Designing a minibinder against a Comamonadaceae protein

The target was the pyridoxamine 5'-phosphate oxidase N-terminal domain-containing protein from Comamonadaceae.

Target sequence: MRHPVTDKHTIQQLLRATGFAILATEGAGQPHASLIAVTPFQGWRQLVFATYRDTKKYRNLLQNHRVSVLVDGCKASRGGEQEGFVVTAVGKAQDIAADQHDAAMQAHLRRHPDLTSFVQSPDCVLVAVAVEAYQVVRSIDDVTWWTVDALNTP

Starting binder sequence: MSRIERFLSAAVLLFDRSGNERAIILFSRLIEELAREPGADPSEIARARRLLEILTRAYRASRRR

Predicted complex (target, then binder):
């Protein structure tokens, strides 16, 4: 069987271009999904998003740092056929490290200028997902797992 | 900035200010308003609808036993 080449350039372009993703968190055995604005950071090693502290997603990630971030790269094609692929980042979420905060904030606001007042609110926190792996799905028969290092090699 | 990205930024705020139920309802209304505007890009509307569908199904699943 010939596998389509899932080239890292295409994955990188989706992650750079998407800007919005679904964050999955868990608390007390209950998964929760929400929409986030997301920015790749430190190459593809981290995904950064902002949230108010008084939210279900933030309370969950304080209790269980394991999260997933789903990036939908599917497009409708002519004739109704779906094209593209889905990327899921799996990793651990924590407040952005203090020594990275200003750089992450600048990157996030550059990508999401419409969110500037929200992100700079004192009630808001910048969260980094330290990515452990990216799952890439093009079809039921085309599922690959990428390490973060593999996405960062030339 | 594209109209869809300004729209999705507003939707993110709904999920941070409201519980998922209200955010989903308001997000759905915003998508339909955007879809009715002249020059609406069908692929961007489809993307927003896919995001809404995933969020709606996840919310409904979380409400079961």
């Amino acid at each position: 069987m010939r596998h389509p080449v899932t080239d890292k350039h295409t994955i990188q372009q989706l992650l750079r271009a998407t800007g919005f993703a679904i964050l999955a968190t868990e608390g007390a055995g209950q998964p929760h999904a929400s929409l986030i604005a997301v920015t790749p950071f430190q190459g593809w090693r981290q995904l950064v998003f902002a949230t108010y502290r008084d939210t279900k997603k933030y309370r969950n990630l304080l209790q269980n740092h394991r999260v997933s971030v789903l990036v939908d790269g599917c497009k409708a094609s002519r004739g109704g056929e779906q094209e593209g692929f889905v990327v899921t980042a799996v990793g651990k979420a924590q407040d952005i490290a203090a020594d990275q905060h200003d750089a992450a904030m600048q990157a996030h606001l550059r990508r999401h200028p419409d969110l500037t007042s929200f992100v700079q609110s004192p009630d808001c926190v910048l969260v980094a997902v330290a990515v452990e792996a990216y799952q890439v799905v093009r079809s039921i028969d085309d599922v690959t797992w990428w390490t973060v290092d593999a996405l960062n090699t030339p | 900035m594209s109209r869809i990205e300004r729209f999705l930024s507003a939707a993110v705020l709904l999920f941070d200010r409201s519980g998922n139920e209200r955010a989903i309802i308001l997000f759905s209304r915003l998508i339909e308003e955007l879809a009715r505007e002249p020059g609406a890009d069908p692929s961007e509307i489809a993307r927003a609808r896919r995001l809404l569908e995933i969020l709606t199904r996840a919310y409904r699943a979380s409400r079961r036993r």

Nothing was measured at the bench, so every structure and outcome here is a computed prediction.

The first trial changed the binder's E to R at position 5, and predicted binding was reduced. E5, in the first helix, had rested against the target's F20 and formed a salt bridge with its R111. Arginine kept the F20 contact and found hydrogen bonds to the target's H112 and the backbone of R111, but it also put one positive charge beside another. That repulsion probably outweighed the new bonds. The binder's R47 also lost its hydrogen bond to the backbone of the target's T18. The starting design remained the incumbent, the best so far and the basis for the next mutation.

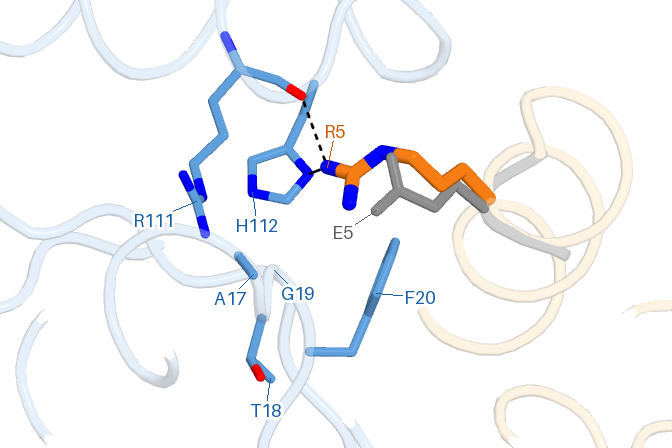
E to R at position 5, with the old side chain in gray, the new one in orange and target residues, including F20, R111 and H112, in blue. In every panel, a dashed line is a polar contact in that particular model; the text goes by what most predictions agree on, which may be fewer bonds.

Trial 2 mutated R to W at position 17, also in the first helix, and gave a far poorer predicted binder. Arginine had made a hydrogen bond to the target's Y52. With tryptophan, the binder could not be placed reliably, so there were no new contacts to interpret. A large, rigid ring may have been a poor substitute for a flexible, charged chain.

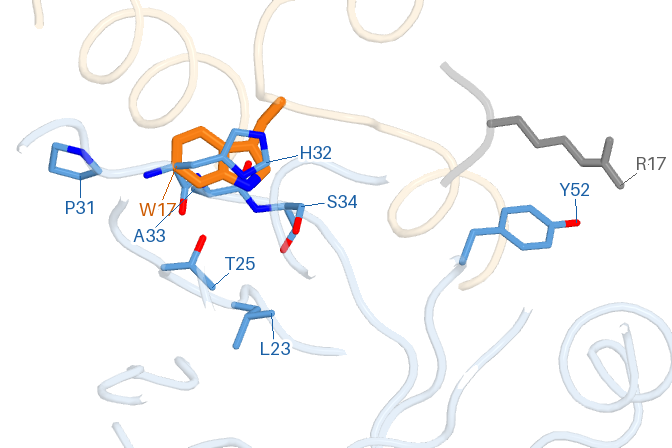
R to W at position 17, laid onto the earlier design's pose, with the target's H32, S34 and Y52.

Next came L to W at position 55, which was predicted to weaken binding greatly. This leucine, in the third helix, had nestled against the target's I22, A33 and S34. The tryptophan variant had no dependable placement. Both residues are hydrophobic, so the likely problem was size and shape.

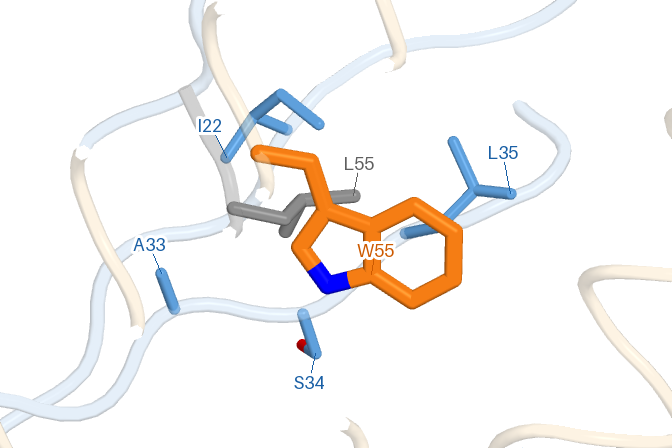
L to W at position 55, with the target's I22, A33, S34 and L35.

In trial 4, I to Q at position 54 made the modelled interaction much weaker. Glutamine still lay against the target's I22, as isoleucine had, but a polar amide is presumably a poor partner for that nonpolar side chain. Elsewhere, the binder's D16 stopped packing against the target's Y52, and the binder's R47 lost its hydrogen bonds to T18. A new bond from the binder's S62 backbone to the target's Q30 did not compensate.

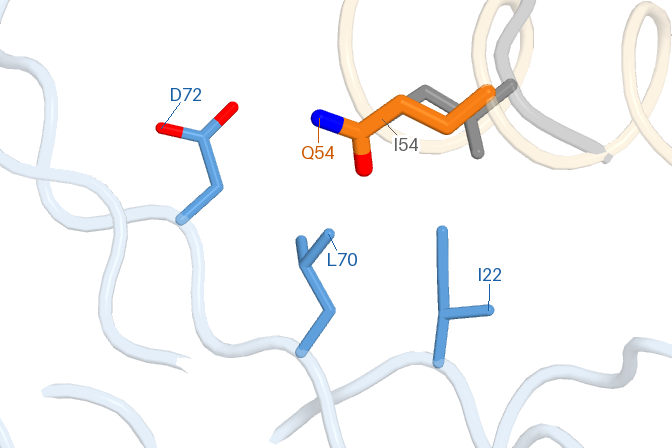
I to Q at position 54, with the target's I22, L70 and D72.

Trial 5, R to I at position 50, underperformed by a wide margin in silico. From the third helix, arginine had formed a salt bridge with the target's D72, leaned on C74 and hydrogen-bonded to its backbone. Isoleucine only grazed D72, and the binder's R47 again lost its bond to the target's T18 backbone. A short hydrocarbon branch offers an aspartate neither charge nor a hydrogen bond, which could explain the drop.

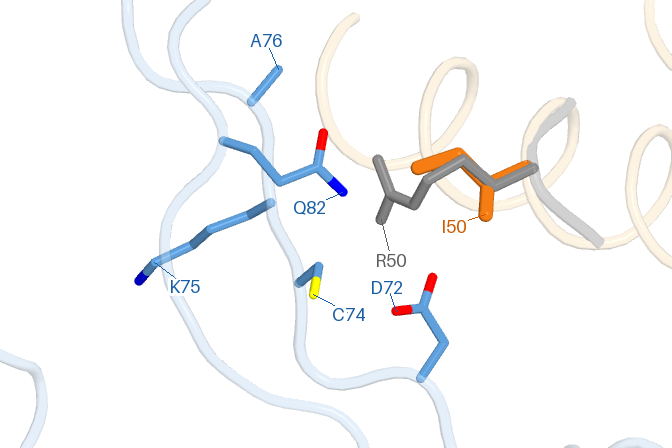
R to I at position 50, with the target's D72, C74 and K75.

Trial 6 changed E to D at position 44, and predicted binding was improved. Neither residue at this third-helix position held a steady contact with the target. Elsewhere, the binder's L51 took up contact with the target's L35 as the binder's F27 gave it up. The binder's S62 backbone gained a hydrogen bond to the target's Q30, while the binder's R47 lost its bond to the T18 side chain. The helices may have settled a little differently, but these exchanges did not clearly explain the gain. The D44 design became the incumbent.

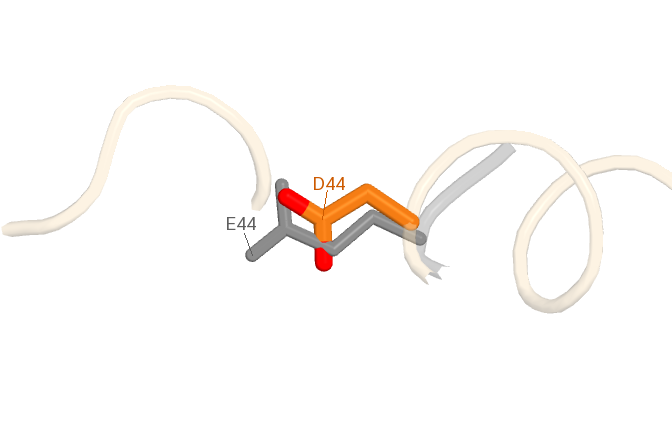
E to D at position 44, with no target residue close enough to be drawn.

Trial 7 put R to W at position 17 into this new background, and the modelled interaction got much weaker. In the incumbent, R17 lay against the target's Y52 without the earlier hydrogen bond, yet tryptophan once more left the pose uncertain. Loss of that bond alone was therefore an unlikely explanation.

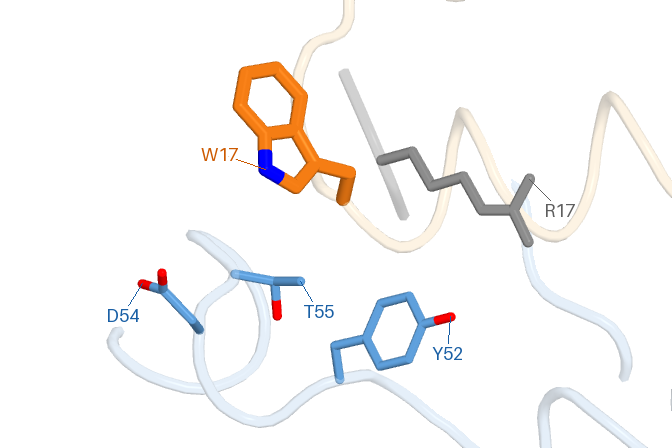
R to W at position 17, laid onto the earlier design's pose, with the target's Y52, D54 and T55.

With R to Q at position 50, trial 8 produced a poorer predicted binder. The salt bridge to the target's D72 and the packing against C74 gave way to a glancing touch on D72. Glutamine is polar, but it is neutral and shorter than arginine. Together with the isoleucine result, this suggested that the site needed positive charge, reach or both.

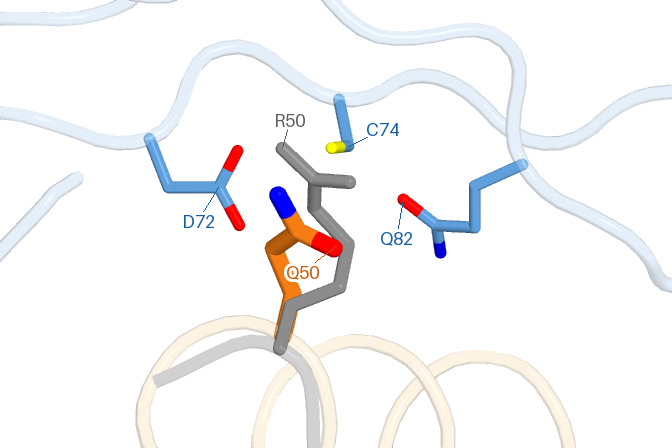
R to Q at position 50, with the target's D72, C74 and Q82.

Trial 9 changed R to M at position 47, and the variant underperformed in silico. Arginine, a turn along the helix from position 50, had donated a hydrogen bond to the backbone of the target's T18. Methionine has no such donor and merely brushed the target's D72. The binder's L51 also left the target's L35, although the binder's M1 picked up a contact with D114. The arginine may have helped hold the third helix in place.

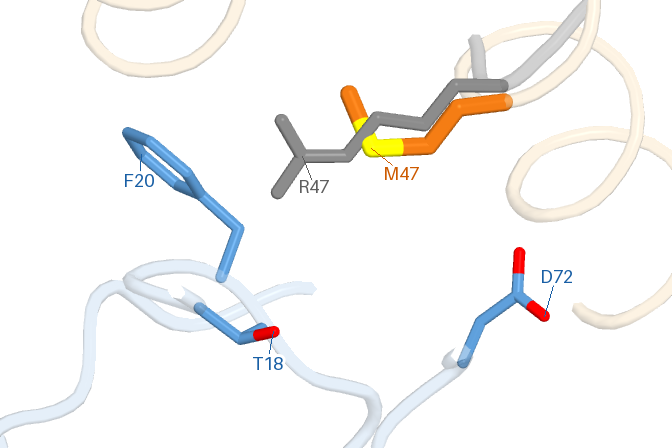
R to M at position 47, with the target's T18, F20 and D72.

Trial 10 was L to N at position 13, and predicted binding was sharply reduced. From the first helix, leucine had covered the target's L115 and F118. No trustworthy pose emerged for asparagine, whose small polar side chain would be ill suited to that greasy patch.

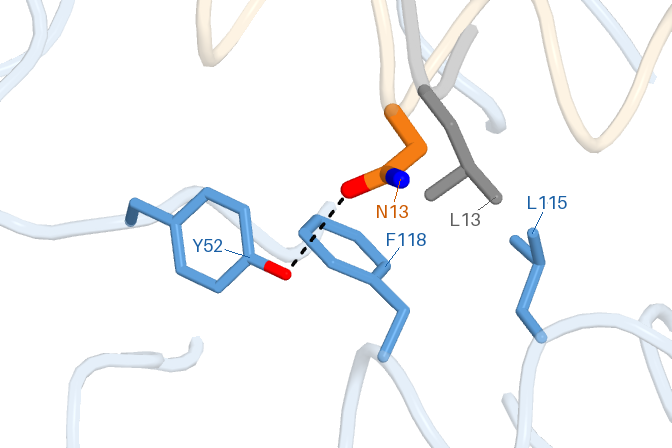
L to N at position 13, with the target's Y52, L115 and F118.

In trial 11, V to D at position 12 was predicted to weaken binding severely. Valine had sat among the target's F20, L35, I36 and A37, and with aspartate the binder could not be positioned with confidence. Burying a charge among nonpolar residues means stripping away its water with nothing to pair it with, which was the probable cost here.

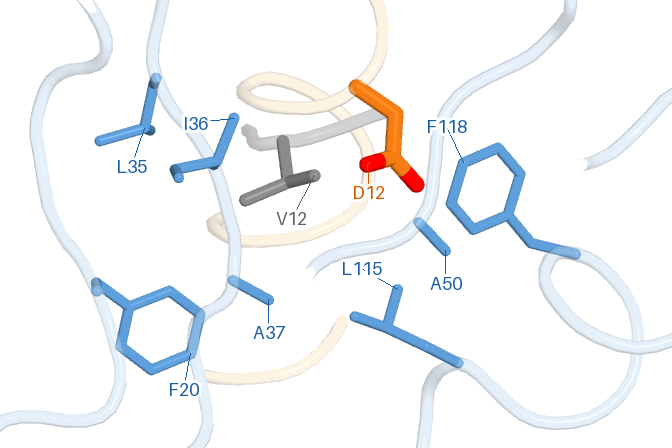
V to D at position 12, laid onto the earlier design's pose, with the target's F20, L35, I36 and A37.

Trial 12 mutated D to E at position 16 and gave a better predicted binder. Both acids, projecting from the first helix, formed a salt bridge with the target's K57, hydrogen-bonded to T51 and the backbone of Y52, and lay against T51, Y52 and F118. Since the partners were the same, they did not explain the gain. Glutamate's extra methylene may have allowed better geometry, and glutamate generally suits a helix better than aspartate does. The design carrying D44 and E16 became the incumbent.

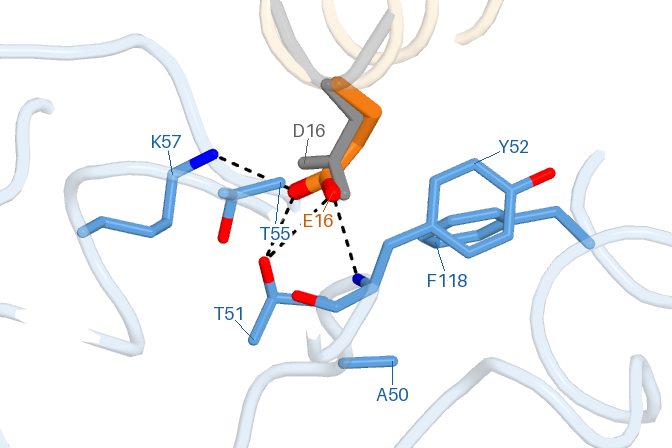
D to E at position 16, with the target's T51, Y52, K57 and F118.

After R to Q at position 6, in trial 13, predicted binding was essentially unchanged. Arginine in the first helix had rested against the target's D114 without forming a salt bridge, and glutamine only skimmed it. That contact apparently contributed little, and the incumbent kept R6.

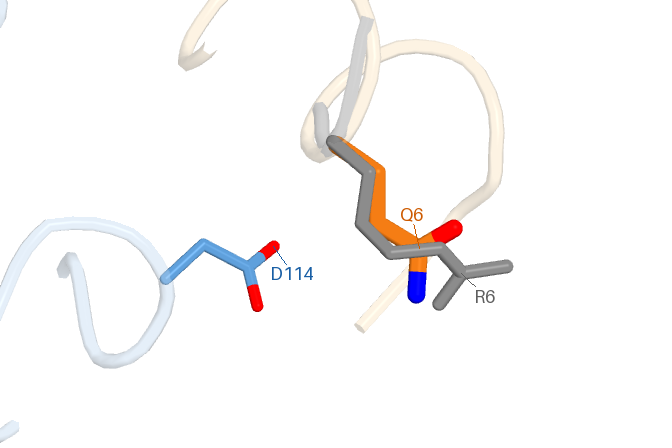
R to Q at position 6, with the target's D114.

Trial 14, E to A at position 5, performed about as well as the incumbent in silico. Alanine gave up the salt bridge to the target's R111 and made only faint contact with F20 and D114. The bridge thus seemed dispensable, which suggested that arginine's trouble in the first trial came from what it added, most likely its positive charge. E5 stayed.

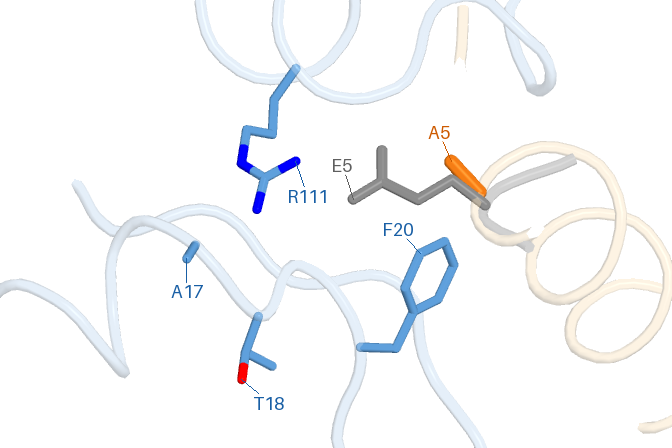
E to A at position 5, with the target's F20 and R111.

Trial 15 changed A to P at position 11, and the result was a much poorer predicted binder. Alanine had only just reached the target's L35, and proline made no steady contact, but the whole pose shifted. The binder's N20 stopped packing against the target's H32, its L55 left A33, and its R47 lost the bond to the T18 backbone. Proline lacks the backbone NH that a helix relies on, so it probably distorted the first helix.

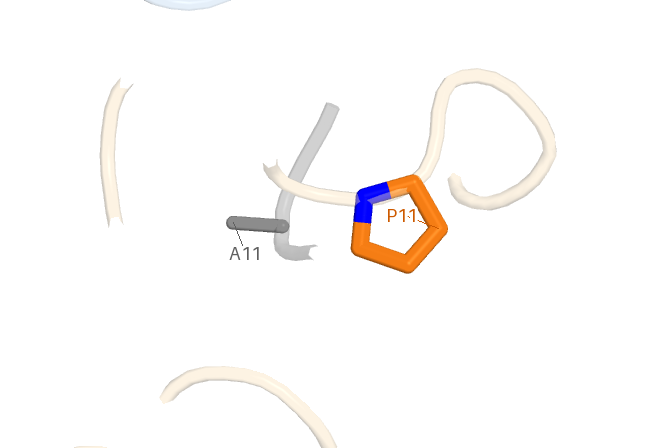
A to P at position 11, with the old binder laid onto the new pose and no target residue close enough to be drawn.

In trial 16, R to K at position 17 left the modelled interaction about the same. Arginine by now made only marginal contact with the target's Y52, and lysine lay more fully against it. Set beside the tryptophan results, this implied that a flexible, positive chain suited the position and that the closeness of the Y52 contact mattered little. R17 was retained.

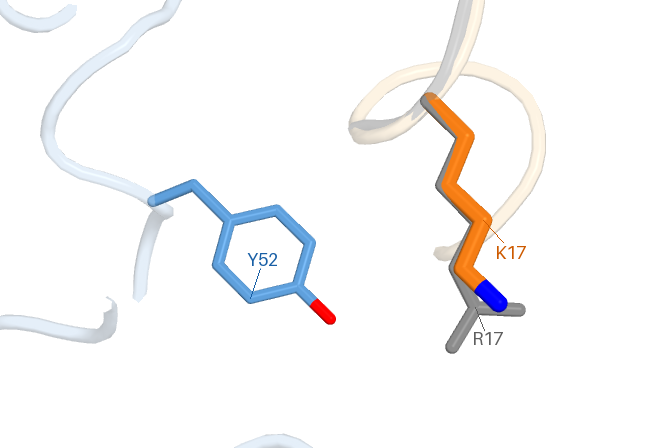
R to K at position 17, with the target's Y52.

Trial 17 changed E to K at position 16, and predicted binding was drastically reduced. No reliable pose was found. Lysine would face the target's K57 with a like charge and could not accept the hydrogen bonds that glutamate had made with T51 and the Y52 backbone. This site appeared to need an acid.

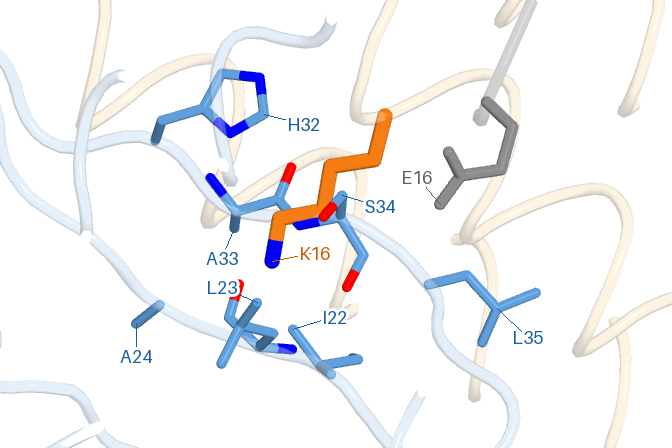
E to K at position 16, laid onto the earlier design's pose, with the target's I22, H32, S34 and L35.

The best design overall came from trial 12 and carried two mutations, E to D at position 44 and D to E at position 16. It was a far better predicted binder than the starting design, and its interface was modelled with confidence.

Final binder sequence: MSRIERFLSAAVLLFERSGNERAIILFSRLIEELAREPGADPSDIARARRLLEILTRAYRASRRR

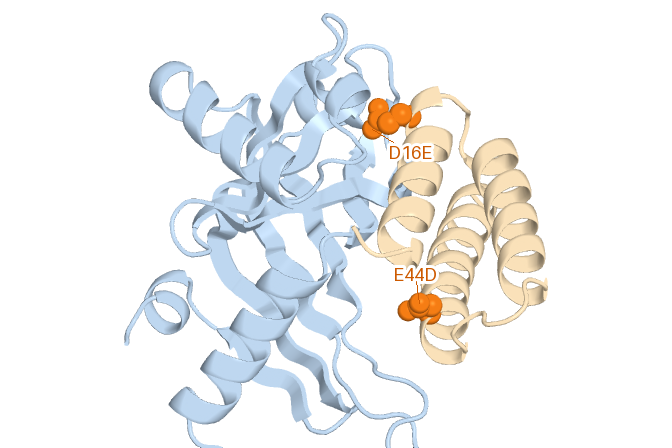
The final complex, with the target in pale blue, the binder in pale orange and the side chains that differ from the start as orange spheres.

For this target, the predictions favor a hydrophobic center supplied by the binder's first and third helices. V12 met the target's F20, L35, I36 and A37, L13 covered L115 and F118, and I54 and L55 lay against I22. The binder's L8, F15 and L51 added nonpolar contacts, and its N20 hydrogen-bonded to the target's H32 and A33, though none of these was mutated.

Around that center, the predictions favor an acid at binder position 16, preferably glutamate, facing the target's T51, Y52 and K57. They also favor arginine at 50 for the target's D72 and at 47 for its T18 backbone, and aspartate over glutamate at 44, for reasons that remained unclear. There was some freedom at the edges, with alanine tolerated at 5, glutamine at 6 and lysine at 17. The things to avoid, on these predictions, are polar or charged residues at 12, 13 and 54, tryptophan at 17 or 55, proline within the first helix, and positive charge at 5 or 16, where the target already presents its own.